The starting design is a 116-residue nanobody for which modelling finds no well-defined position on its target, a calcineurin-like phosphoesterase domain-containing protein from a Chloroflexota bacterium.

Target sequence: MHKTLVVGDIHGCYAEFQDLLDRAALGAGDRIVAVGDIVDRGPESPRVLEFFRERPNAATIMGNHERKHVRAFRGAIPPAPSQVIARAQIGDIDYPGAVEWMAGLPRALDLPDALIVHGFWEPGVALEDQRDVVLIGTMTGETYIEDNYPRPWWANYDGDKPLIVGHHNYTKTDAPLIYADRVYGIDTGCVYGGALTGLILPDFRIVSVPSRGDHWAALKAQSIRSGLIDPE

Starting nanobody: QVQLVESGGGLVQPGGRLRLSCAASGFFFEVFDMQWYRQSPGTERELVAAISSGGGRTDYGDSVKGRFTISRDNAKTTVYLEMNSLKPEDTATYYCSAKKFRRNYWGRGTQVTVSS

Folding the sequences together gives this model.
């Protein structure tokens, strides 16, 4: 029986991701799934990208940060500072291929033990009919859910299997959100100095490692000093 | 361990139909682009059909457009090639392929023979 490690928002925190893999002690047939937002804000987005691009037993869904890279590259939006920095880390030669890869990412993964979605869920709607902006967790999708359904949104989840999401640190602590046996919010703010959290399926066992620091604060300050991005 | 196992090949008359299947295991099938290639003796392997990981894009070699249809079933981790109006020149070993970034995985192939 193979295990699956589902990993919260990595945001380029490659060192913590390796720490988490060591803690999880996965075997050769085991799987690794990220909830999206594997790039931006952290020190090593290219290494995290390479990990998920290269390994046959590793996969990610699209988070709002992967979507922003695609949209910025295609001219639909200006890139935010975190995308400017991640593009510089990846480099001009590799960046178009990285964006193409991100554009092909699925919006959800329907695993035997759980459904994996980055952002939100609209109750009463089948997976195939869910809005992309809701599943990915864009600002438009978040507003749509908040305007049309009772809060908190996870209390409305009506699917047949547990839902695992990222996107927000709902507890505002190093601990994941756990709503009964139904919804698991596993973004615990690693890139901001919190923790990197995983769930090991099928047992839903929580594993976590501490963040090594506020990576975004450090990287942003460095990038302003170097002239790569402007001060806020 | 990545495995791709083709089936459904065989001997068929010109104008006939066949449905090839490729059962996949040992990887996250849902995030791979999938392809069918074919090779006749003395030729190079050629692309027959491709389907994106989400299923929304398909592509076909010029000689099979309008006659062959690629599809995928992510729940069954299987790729299909529906072959209609078969011709003697379609005779080949057909290979299933999975591609992710720099990695290609290949099945062992299934023989399709179209003869009058």
């Amino acid at each position: 029986m193979h295990k699956t490690l589902v990993v919260g928002d990595i945001h380029g925190c490659y060192a913590e991701f390796q720490d988490l893999l060591d803690r999880a002690a996965l075997g050769a047939g085991d799987r690794i799934v990220a909830v999206g937002d594997i790039v931006d804000r952290g020190p090593e987005s290219p290494r995290v990208l390479e990990f998920f691009r290269e390994r046959p037993n590793a996969a990610t869904i699209m988070g709002n940060h992967e979507r922003k890279h695609v949209r910025a590259f295609r001219g639909a939006i200006p890139p935010a500072p975190s995308q400017v920095i991640a593009r510089a880390q990846i480099g001009d030669i590799d960046y178009p291929g990285a964006v193409e890869w991100m554009a092909g990412l699925p919006r959800a993964l329907d695993l035997p033990d759980a459904l994996i979605v980055h952002g939100f869920w609209e109750p009463g709607v089948a997976l195939e009919d869910q809005r992309d902006v809701v599943l990915i967790g864009t600002m438009t999708g978040e507003t749509y859910i908040e305007d049309n359904y009772p809060r908190p949104w996870w209390a409305n989840y009506d699917g047949d299997k547990p839902l695992i999401v990222g996107h927000h640190n709902y507890t505002k602590t190093d601990a994941p959100l756990i709503y009964a046996d139904r919804v698991y919010g596993i973004d615990t703010g690693c890139v901001y100095g919190g923790a990197l959290t995983g769930l090991i399926l099928p047992d839903f066992r929580i594993v976590s490692v501490p963040s090594r620091g506020d990576h975004w604060a450090a990287l942003k300050a460095q990038s302003i000093r170097s002239g790569l991005i402007d001060p806020e | 361990q990545v495995q791709l196992v083709e089936s459904g090949g065989g001997l068929v008359q010109p104008g006939g139909r066949l449905r090839l299947s490729c059962a996949a295991s040992g990887f996250f099938f849902e995030v791979f682009d999938m392809q069918w290639y074919r090779q006749s003796p003395g030729t190079e392997r050629e692309l027959v059909a491709a389907i994106s990981s989400g299923g929304g894009r398909t592509d076909y070699g010029d000689s099979v457009k309008g006659r062959f249809t690629i599809s995928r079933d992510n729940a069954k981790t299987t790729v299909y090639l529906e072959m209609n109006s078969l011709k003697p020149e379609d005779t080949a070993t057909y290979y299933c392929s999975a591609k992710k970034f720099r990695r290609n995985y290949w099945g062992r192939g299934t023989q399709v023979t179209v003869s009058s």

All structures and mutation effects here come from computation, not from experiment. Residues are numbered sequentially along each chain, not by an antibody scheme.

## Step 1: Arg103Leu

Arg103, in the binder's CDR3 loop, has no assignable contacts to begin with. Computationally, the binder carrying Arg103Leu binds more favorably than the starting design and becomes the current lead. Leu103 rests against target Glu54, Arg55 and Pro56, where a helix runs into a loop. Leucine probably suits the proline ring and the nonpolar stems of its charged neighbors.

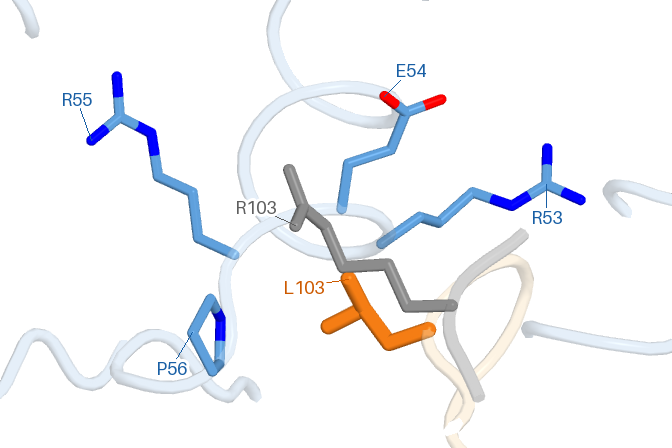
Arg103Leu, with the old side chain in gray, the new one in orange, and target Arg53, Glu54, Arg55 and Pro56 in blue. Each close-up shows one of several predicted models, with close polar atoms joined by dashes; the text goes by what most predictions agree on, which may be fewer bonds.

## Step 2: Leu103Glu

Glutamate replaces the leucine lying on target Glu54, Arg55 and Pro56. Predicted engagement of the target wanes sharply, so leucine stays. The variant cannot be placed reliably, plausibly because it trades nonpolar packing for a negative charge near target Glu54.

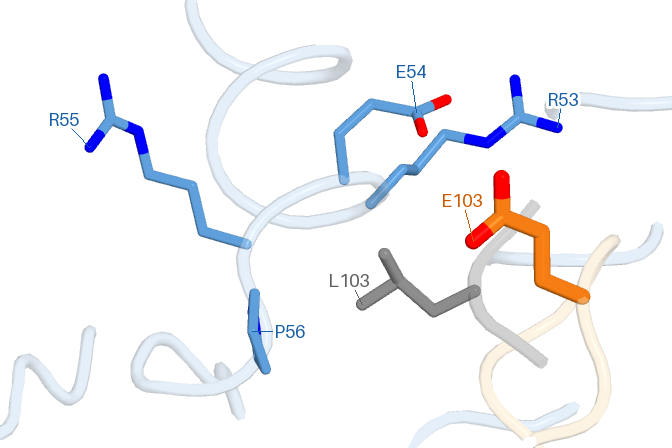
Leu103Glu beside target Arg53, Glu54, Arg55 and Pro56.

## Step 3: Glu30Met

In CDR1, Glu30 only grazes target Arg31. Judged against the current lead, the Glu30Met variant's modelled hold is firmer, and the mutation is kept. Met30 meets target Leu109 and Leu111, a hydrophobic strand surface that likely prefers methionine to a carboxylate. Elsewhere, binder Lys100 gains a hydrogen bond to the backbone of target Arg53, while binder Phe28 loses its backbone hydrogen bond with target Pro56 and its contact with Ala58.

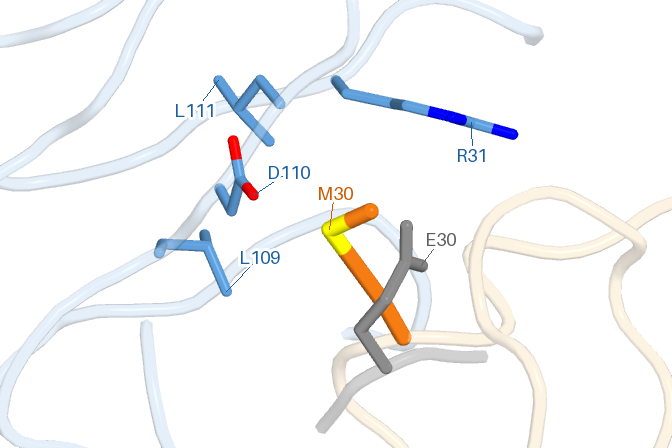
Glu30Met with target Arg31, Leu109, Asp110 and Leu111.

## Step 4: Arg57Lys and Lys100Tyr

Arg57 in CDR2 has no lasting target contact, whereas Lys100 in CDR3 hydrogen-bonds to the backbone of target Phe52, Arg53, Arg55 and Ala58. Should both mutations be adopted, the target is expected to be held more tightly, and both are carried forward.

Lys57 also lacks a steady partner, and Tyr100 just brushes target Phe52, Ala58, Ala59 and Thr60. Binder Val2 and Phe27 now meet target Pro56, and binder Phe28 regains its backbone bond there, while binder Phe101 leaves target Arg53 and Glu54. This resettling may explain the gain, but neither mutation can be credited alone.

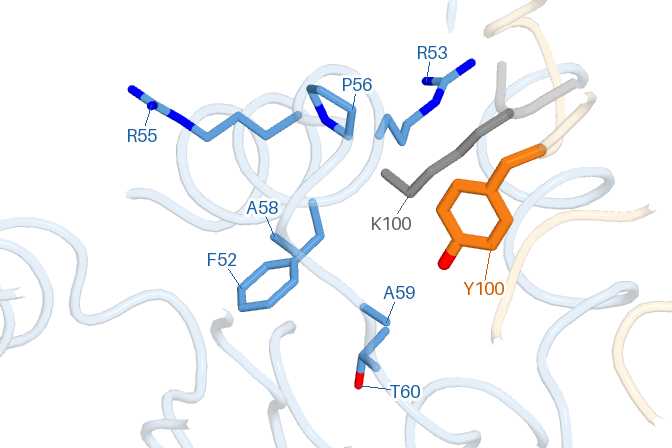
Lys100Tyr among target Phe52, Arg53, Arg55, Pro56, Ala58, Ala59 and Thr60.

## Step 5: Lys99Arg

Lys99 in CDR3 makes no consistent contact with the target. Computationally, the Lys99Arg binder binds comparably to the current lead, which is retained. Arginine finds no partner either, and the loss of a hydrogen bond from the backbone of binder Phe27 to target Arg31 appears to cost little.

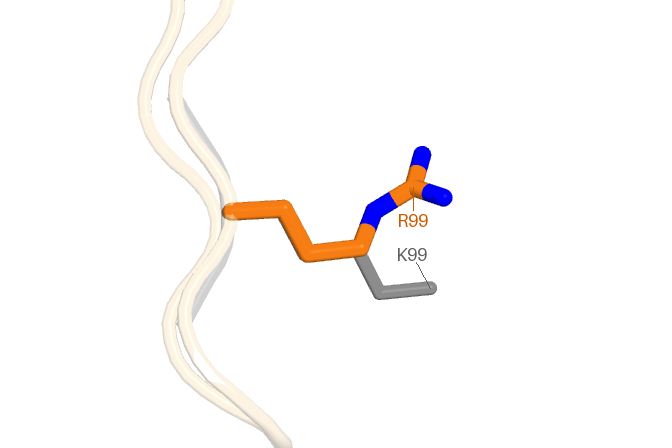
Lys99Arg, with no target residue near enough to draw.

## Step 6: Tyr100Met

Binder Tyr100 lightly touches target Phe52, Ala58, Ala59 and Thr60. With methionine in its place, predicted engagement falls steeply, and tyrosine stays. The variant has no dependable binding position. Tyrosine's sparse contacts do not explain so large a loss, especially as lysine here also allowed a defined complex.

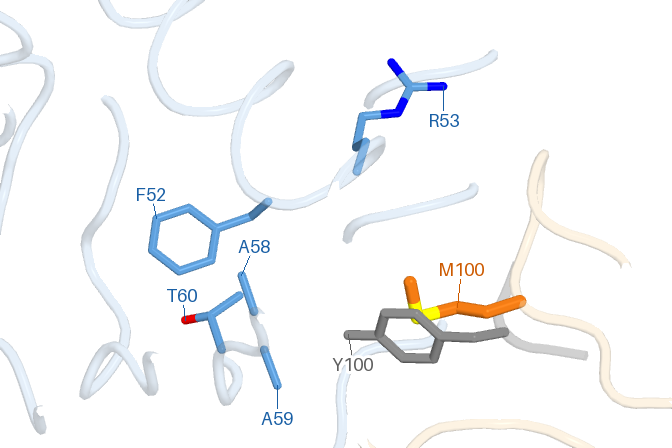
Tyr100Met with target Phe52, Arg53, Ala58, Ala59 and Thr60.

## Step 7: Phe27Ile

Phe27 in CDR1 lies against target Pro56, and its backbone hydrogen-bonds to target Arg31. The Phe27Ile variant's modelled hold is neither firmer nor looser than that of the current lead, so phenylalanine remains. Ile27 loses the hydrogen bond but still meets the proline, suggesting that this contact needs no aromatic ring.

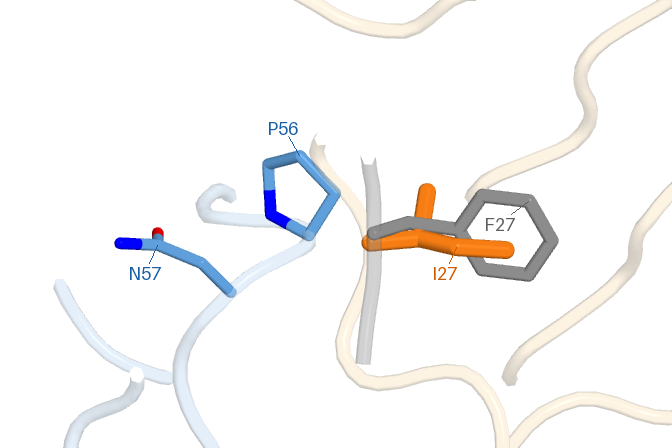
Phe27Ile next to target Pro56 and Asn57.

## Step 8: Phe27Tyr and Arg102Glu

Binder Phe27 contacts target Pro56 and Arg31, while Arg102 in CDR3 forms a salt bridge with target Glu54 but sits near the like charge of target Arg53. Should this pair of mutations be adopted, the target is predicted to be held far more weakly, so neither is kept. No trustworthy arrangement of the complex emerges, and this step alone cannot tell us which mutation is responsible.

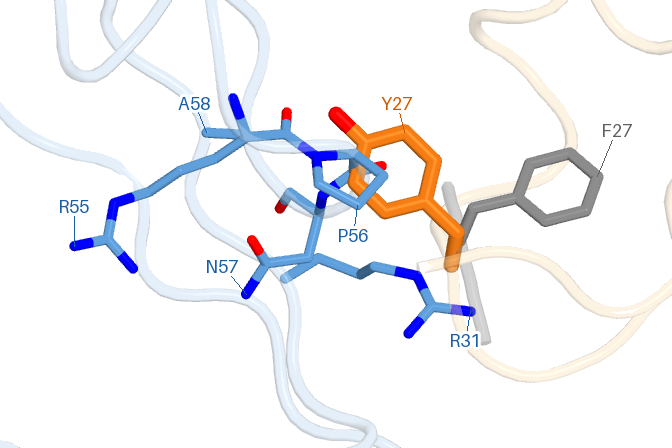
Phe27Tyr, with the variant laid onto the earlier design's pose, near target Arg31, Arg55, Pro56, Asn57 and Ala58.

## Step 9: Phe101Tyr

The binder's Phe101, in CDR3, sits against target Trp101, Gly104 and Leu105 at the end of a helix. Computationally, the Phe101Tyr binder binds less favorably than the current lead and is set aside. Tyr101 still touches target Trp101, but exchanges Gly104 and Leu105 for packing and a hydrogen bond with target Arg53. The hydroxyl may draw the ring away from the nonpolar patch, so a new hydrogen bond need not be a net gain.

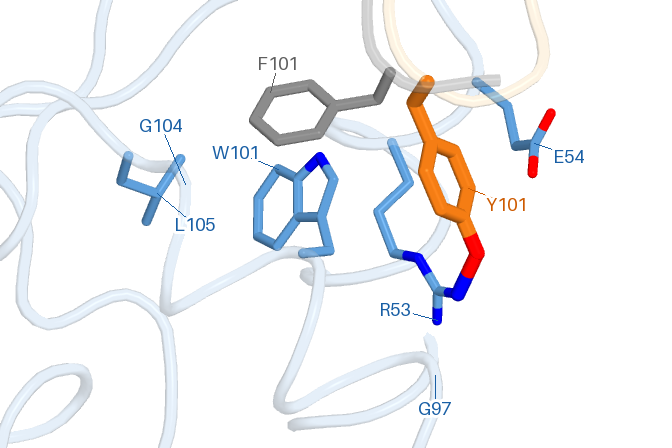
Phe101Tyr with target Arg53, Glu54, Gly97, Trp101, Gly104 and Leu105.

## Step 10: Phe101Val

Valine now replaces the same binder ring on target Trp101, Gly104 and Leu105. Modelled engagement wanes greatly, and phenylalanine stays. Val101 reaches the same residues, but binder Phe32 and Leu103 come off target Pro56, and Leu103 also leaves target Glu54. New contacts from binder Met30 to target Pro112, and from binder Tyr100 to target Ala59 and Thr60, do not compensate. The shorter side chain probably makes the nanobody shift to reach its patch.

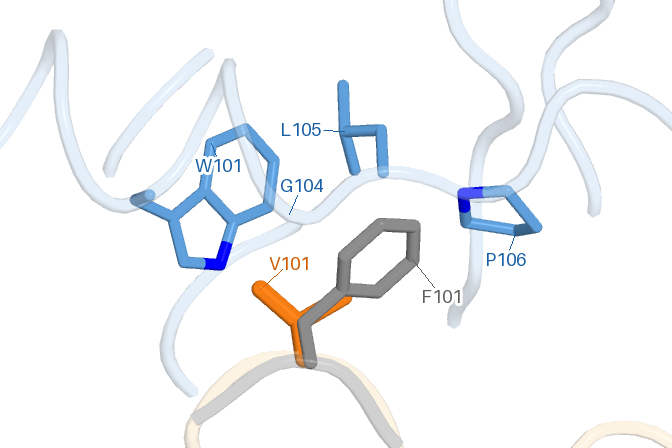
Phe101Val, with the old binder laid onto the new pose, beside target Trp101, Gly104, Leu105 and Pro106.

## Step 11: Arg102Asp

Binder Arg102 pairs with target Glu54 while lying close to the positive target Arg53. Judged against the current lead, the Arg102Asp variant's predicted hold is firmer, and it becomes the new lead. Asp102 forms a salt bridge with target Arg53, although binder Phe27 loses its backbone bond to target Arg31. Reversing the charge likely helps by turning a repulsion into an attraction.

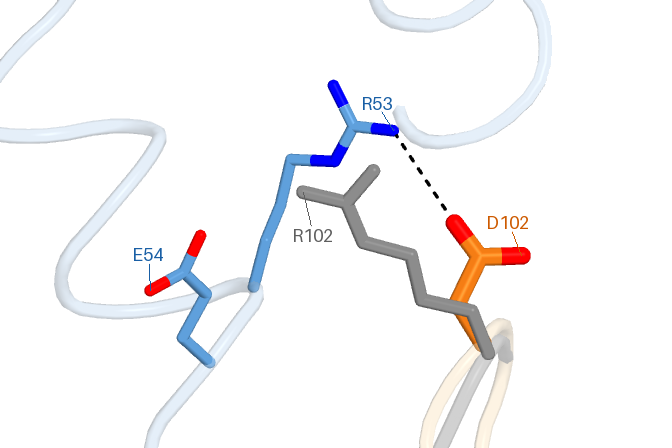
Arg102Asp with target Arg53 and Glu54.

## Step 12: Phe32Trp

Phe32 in CDR1 leans on target Pro56. Should Phe32Trp be adopted, the target is expected to be held about as tightly, so the lead is unchanged. Trp32 keeps the proline contact and binder Phe28 gains one with target Leu111, but binder Leu103 and Tyr105 lose theirs with the proline. The larger ring may displace its neighbors, leaving gains and losses balanced.

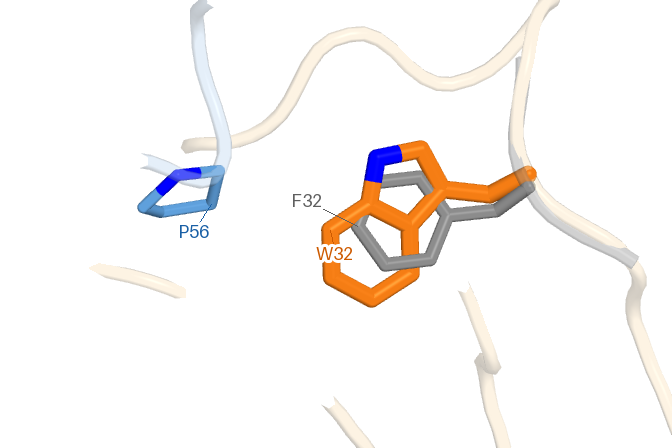
Phe32Trp beside target Pro56.

## Step 13: Phe28Val

Phe28 in CDR1 nestles among target Arg31, Val33, Asn57 and Ala59, and shares a backbone hydrogen bond with target Pro56. Computationally, the Phe28Val binder binds far less favorably than the current lead and is dropped. It has no convincing placement, presumably because valine is too small to span the surface the ring covers.

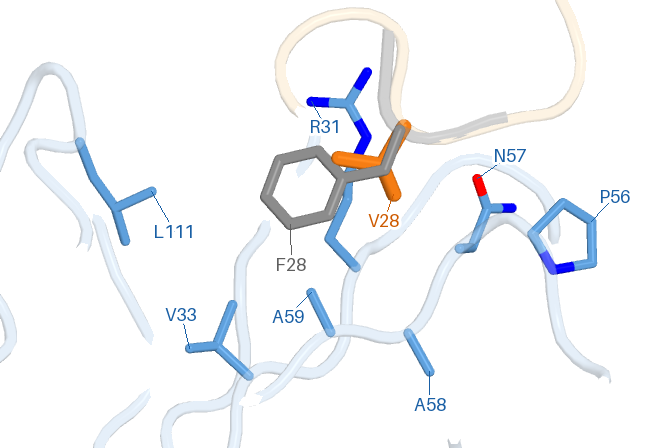
Phe28Val, with the variant laid onto the earlier design's pose, among target Arg31, Val33, Pro56, Asn57, Ala58, Ala59 and Leu111.

## Step 14: Phe27Tyr

Binder Phe27, now touching only target Pro56, becomes tyrosine with no accompanying mutation. Predicted engagement drops sharply, and phenylalanine is retained. Again the complex is poorly defined, so this mutation could account for step 8 without Arg102Glu. Since isoleucine is tolerated, the added hydroxyl may be too polar or reach too far.

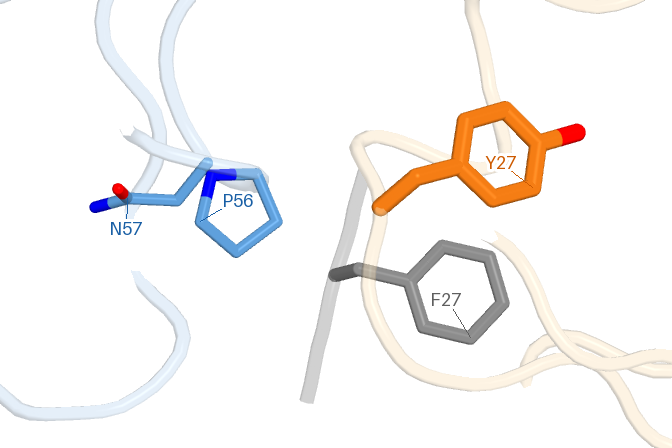
Phe27Tyr next to target Pro56 and Asn57.

## Step 15: Gly54Val

The binder's Gly54, in CDR2, has no stable contact with the target. The Gly54Val variant's modelled hold is about as firm as that of the current lead, so glycine stays. Valine makes no steady contact either, consistent with a position outside the interface.

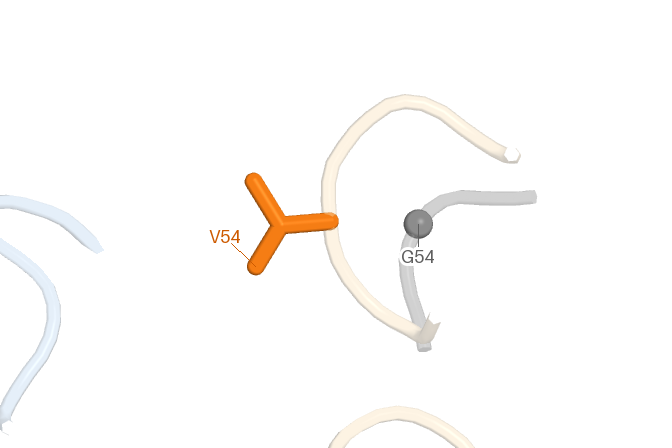
Gly54Val, with no target residue close enough to show.

## Step 16: Gly26Asn and Leu103Ser

Gly26 in CDR1 skims target Pro56, while Leu103 in CDR3 rests on target Glu54 and Pro56. Should both mutations be adopted, the target is predicted to be held much more weakly, and both are discarded. Asn26 only grazes target Gly29 and Pro56, and Ser103 scarcely reaches target Arg53, though binder Phe28 picks up target Leu111. Losing the leucine's packing is a plausible cause, but the two effects are not separated.

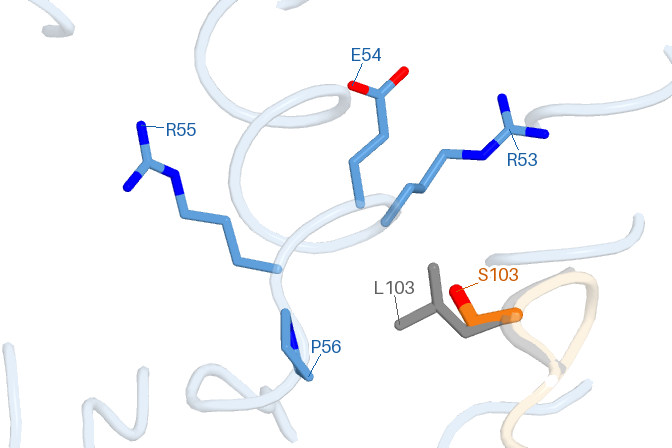
Leu103Ser with target Arg53, Glu54, Arg55 and Pro56.

## Step 17: Leu103Gln

Here only binder Leu103 changes, at its contact with target Glu54 and Pro56. Computationally, the Leu103Gln binder binds much less favorably than the current lead, so leucine stays. Gln103 hydrogen-bonds to the backbone of target Arg53 but gives up the packing. Binder Phe32 also leaves target Pro56, while binder Phe28 gains target Leu111. Taken with arginine and glutamate, this suggests that the position needs a nonpolar side chain.

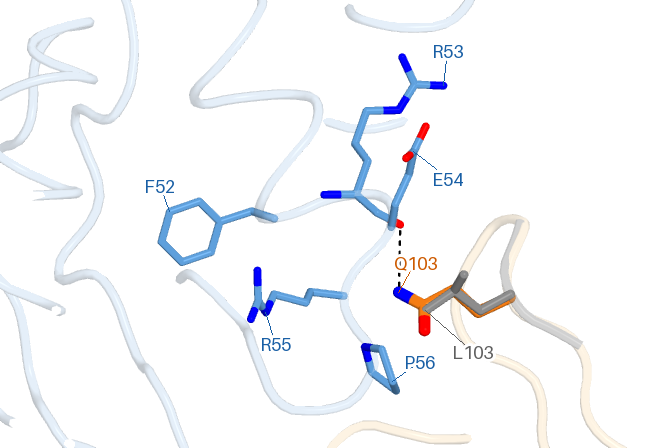
Leu103Gln with target Phe52, Arg53, Glu54, Arg55 and Pro56.

## The final design and what the target asks of it

The best design overall comes from step 11 and carries Glu30Met, Arg57Lys, Lys100Tyr, Arg102Asp and Arg103Leu. It is predicted to bind far better than the starting nanobody, through a confidently modelled interface.

Final sequence: QVQLVESGGGLVQPGGRLRLSCAASGFFFMVFDMQWYRQSPGTERELVAAISSGGGKTDYGDSVKGRFTISRDNAKTTVYLEMNSLKPEDTATYYCSAKYFDLNYWGRGTQVTVSS

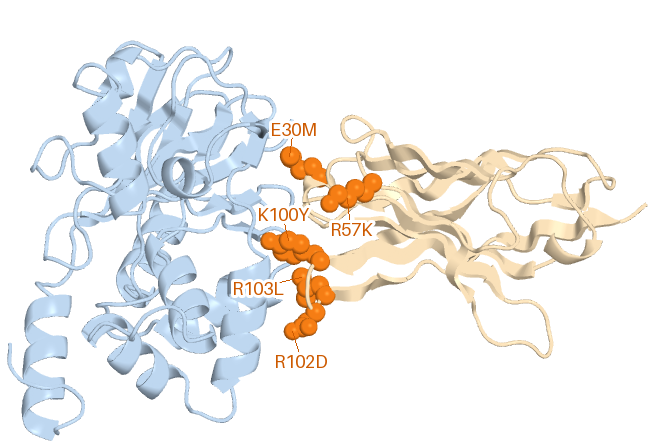
The final complex, with the target in pale blue, the binder in pale orange, and side chains that differ from the start as orange spheres.

The predictions favor a largely nonpolar cradle around target Pro56, built from binder Val2, Phe27, Phe32, Leu103 and Tyr105. Within it, position 27 accepts phenylalanine or isoleucine, position 32 accepts phenylalanine or tryptophan, and leucine is the best residue tried at 103. Two further binder rings appear to act as anchors: Phe28 on target Arg31, Val33, Asn57 and Ala59, and Phe101 on target Trp101, Gly104 and Leu105.

Around this core, the models favor hydrophobic Met30 against target Leu111 and acidic Asp102 opposite target Arg53, with binder Val31 resting on target Ala59. They also prefer tyrosine to methionine at binder position 100, for reasons the contacts leave open. On the binder, they argue against shrinking either anchor to valine, adding a hydroxyl at 27 or 101, and placing a polar or charged side chain at 103, even one that gains a hydrogen bond.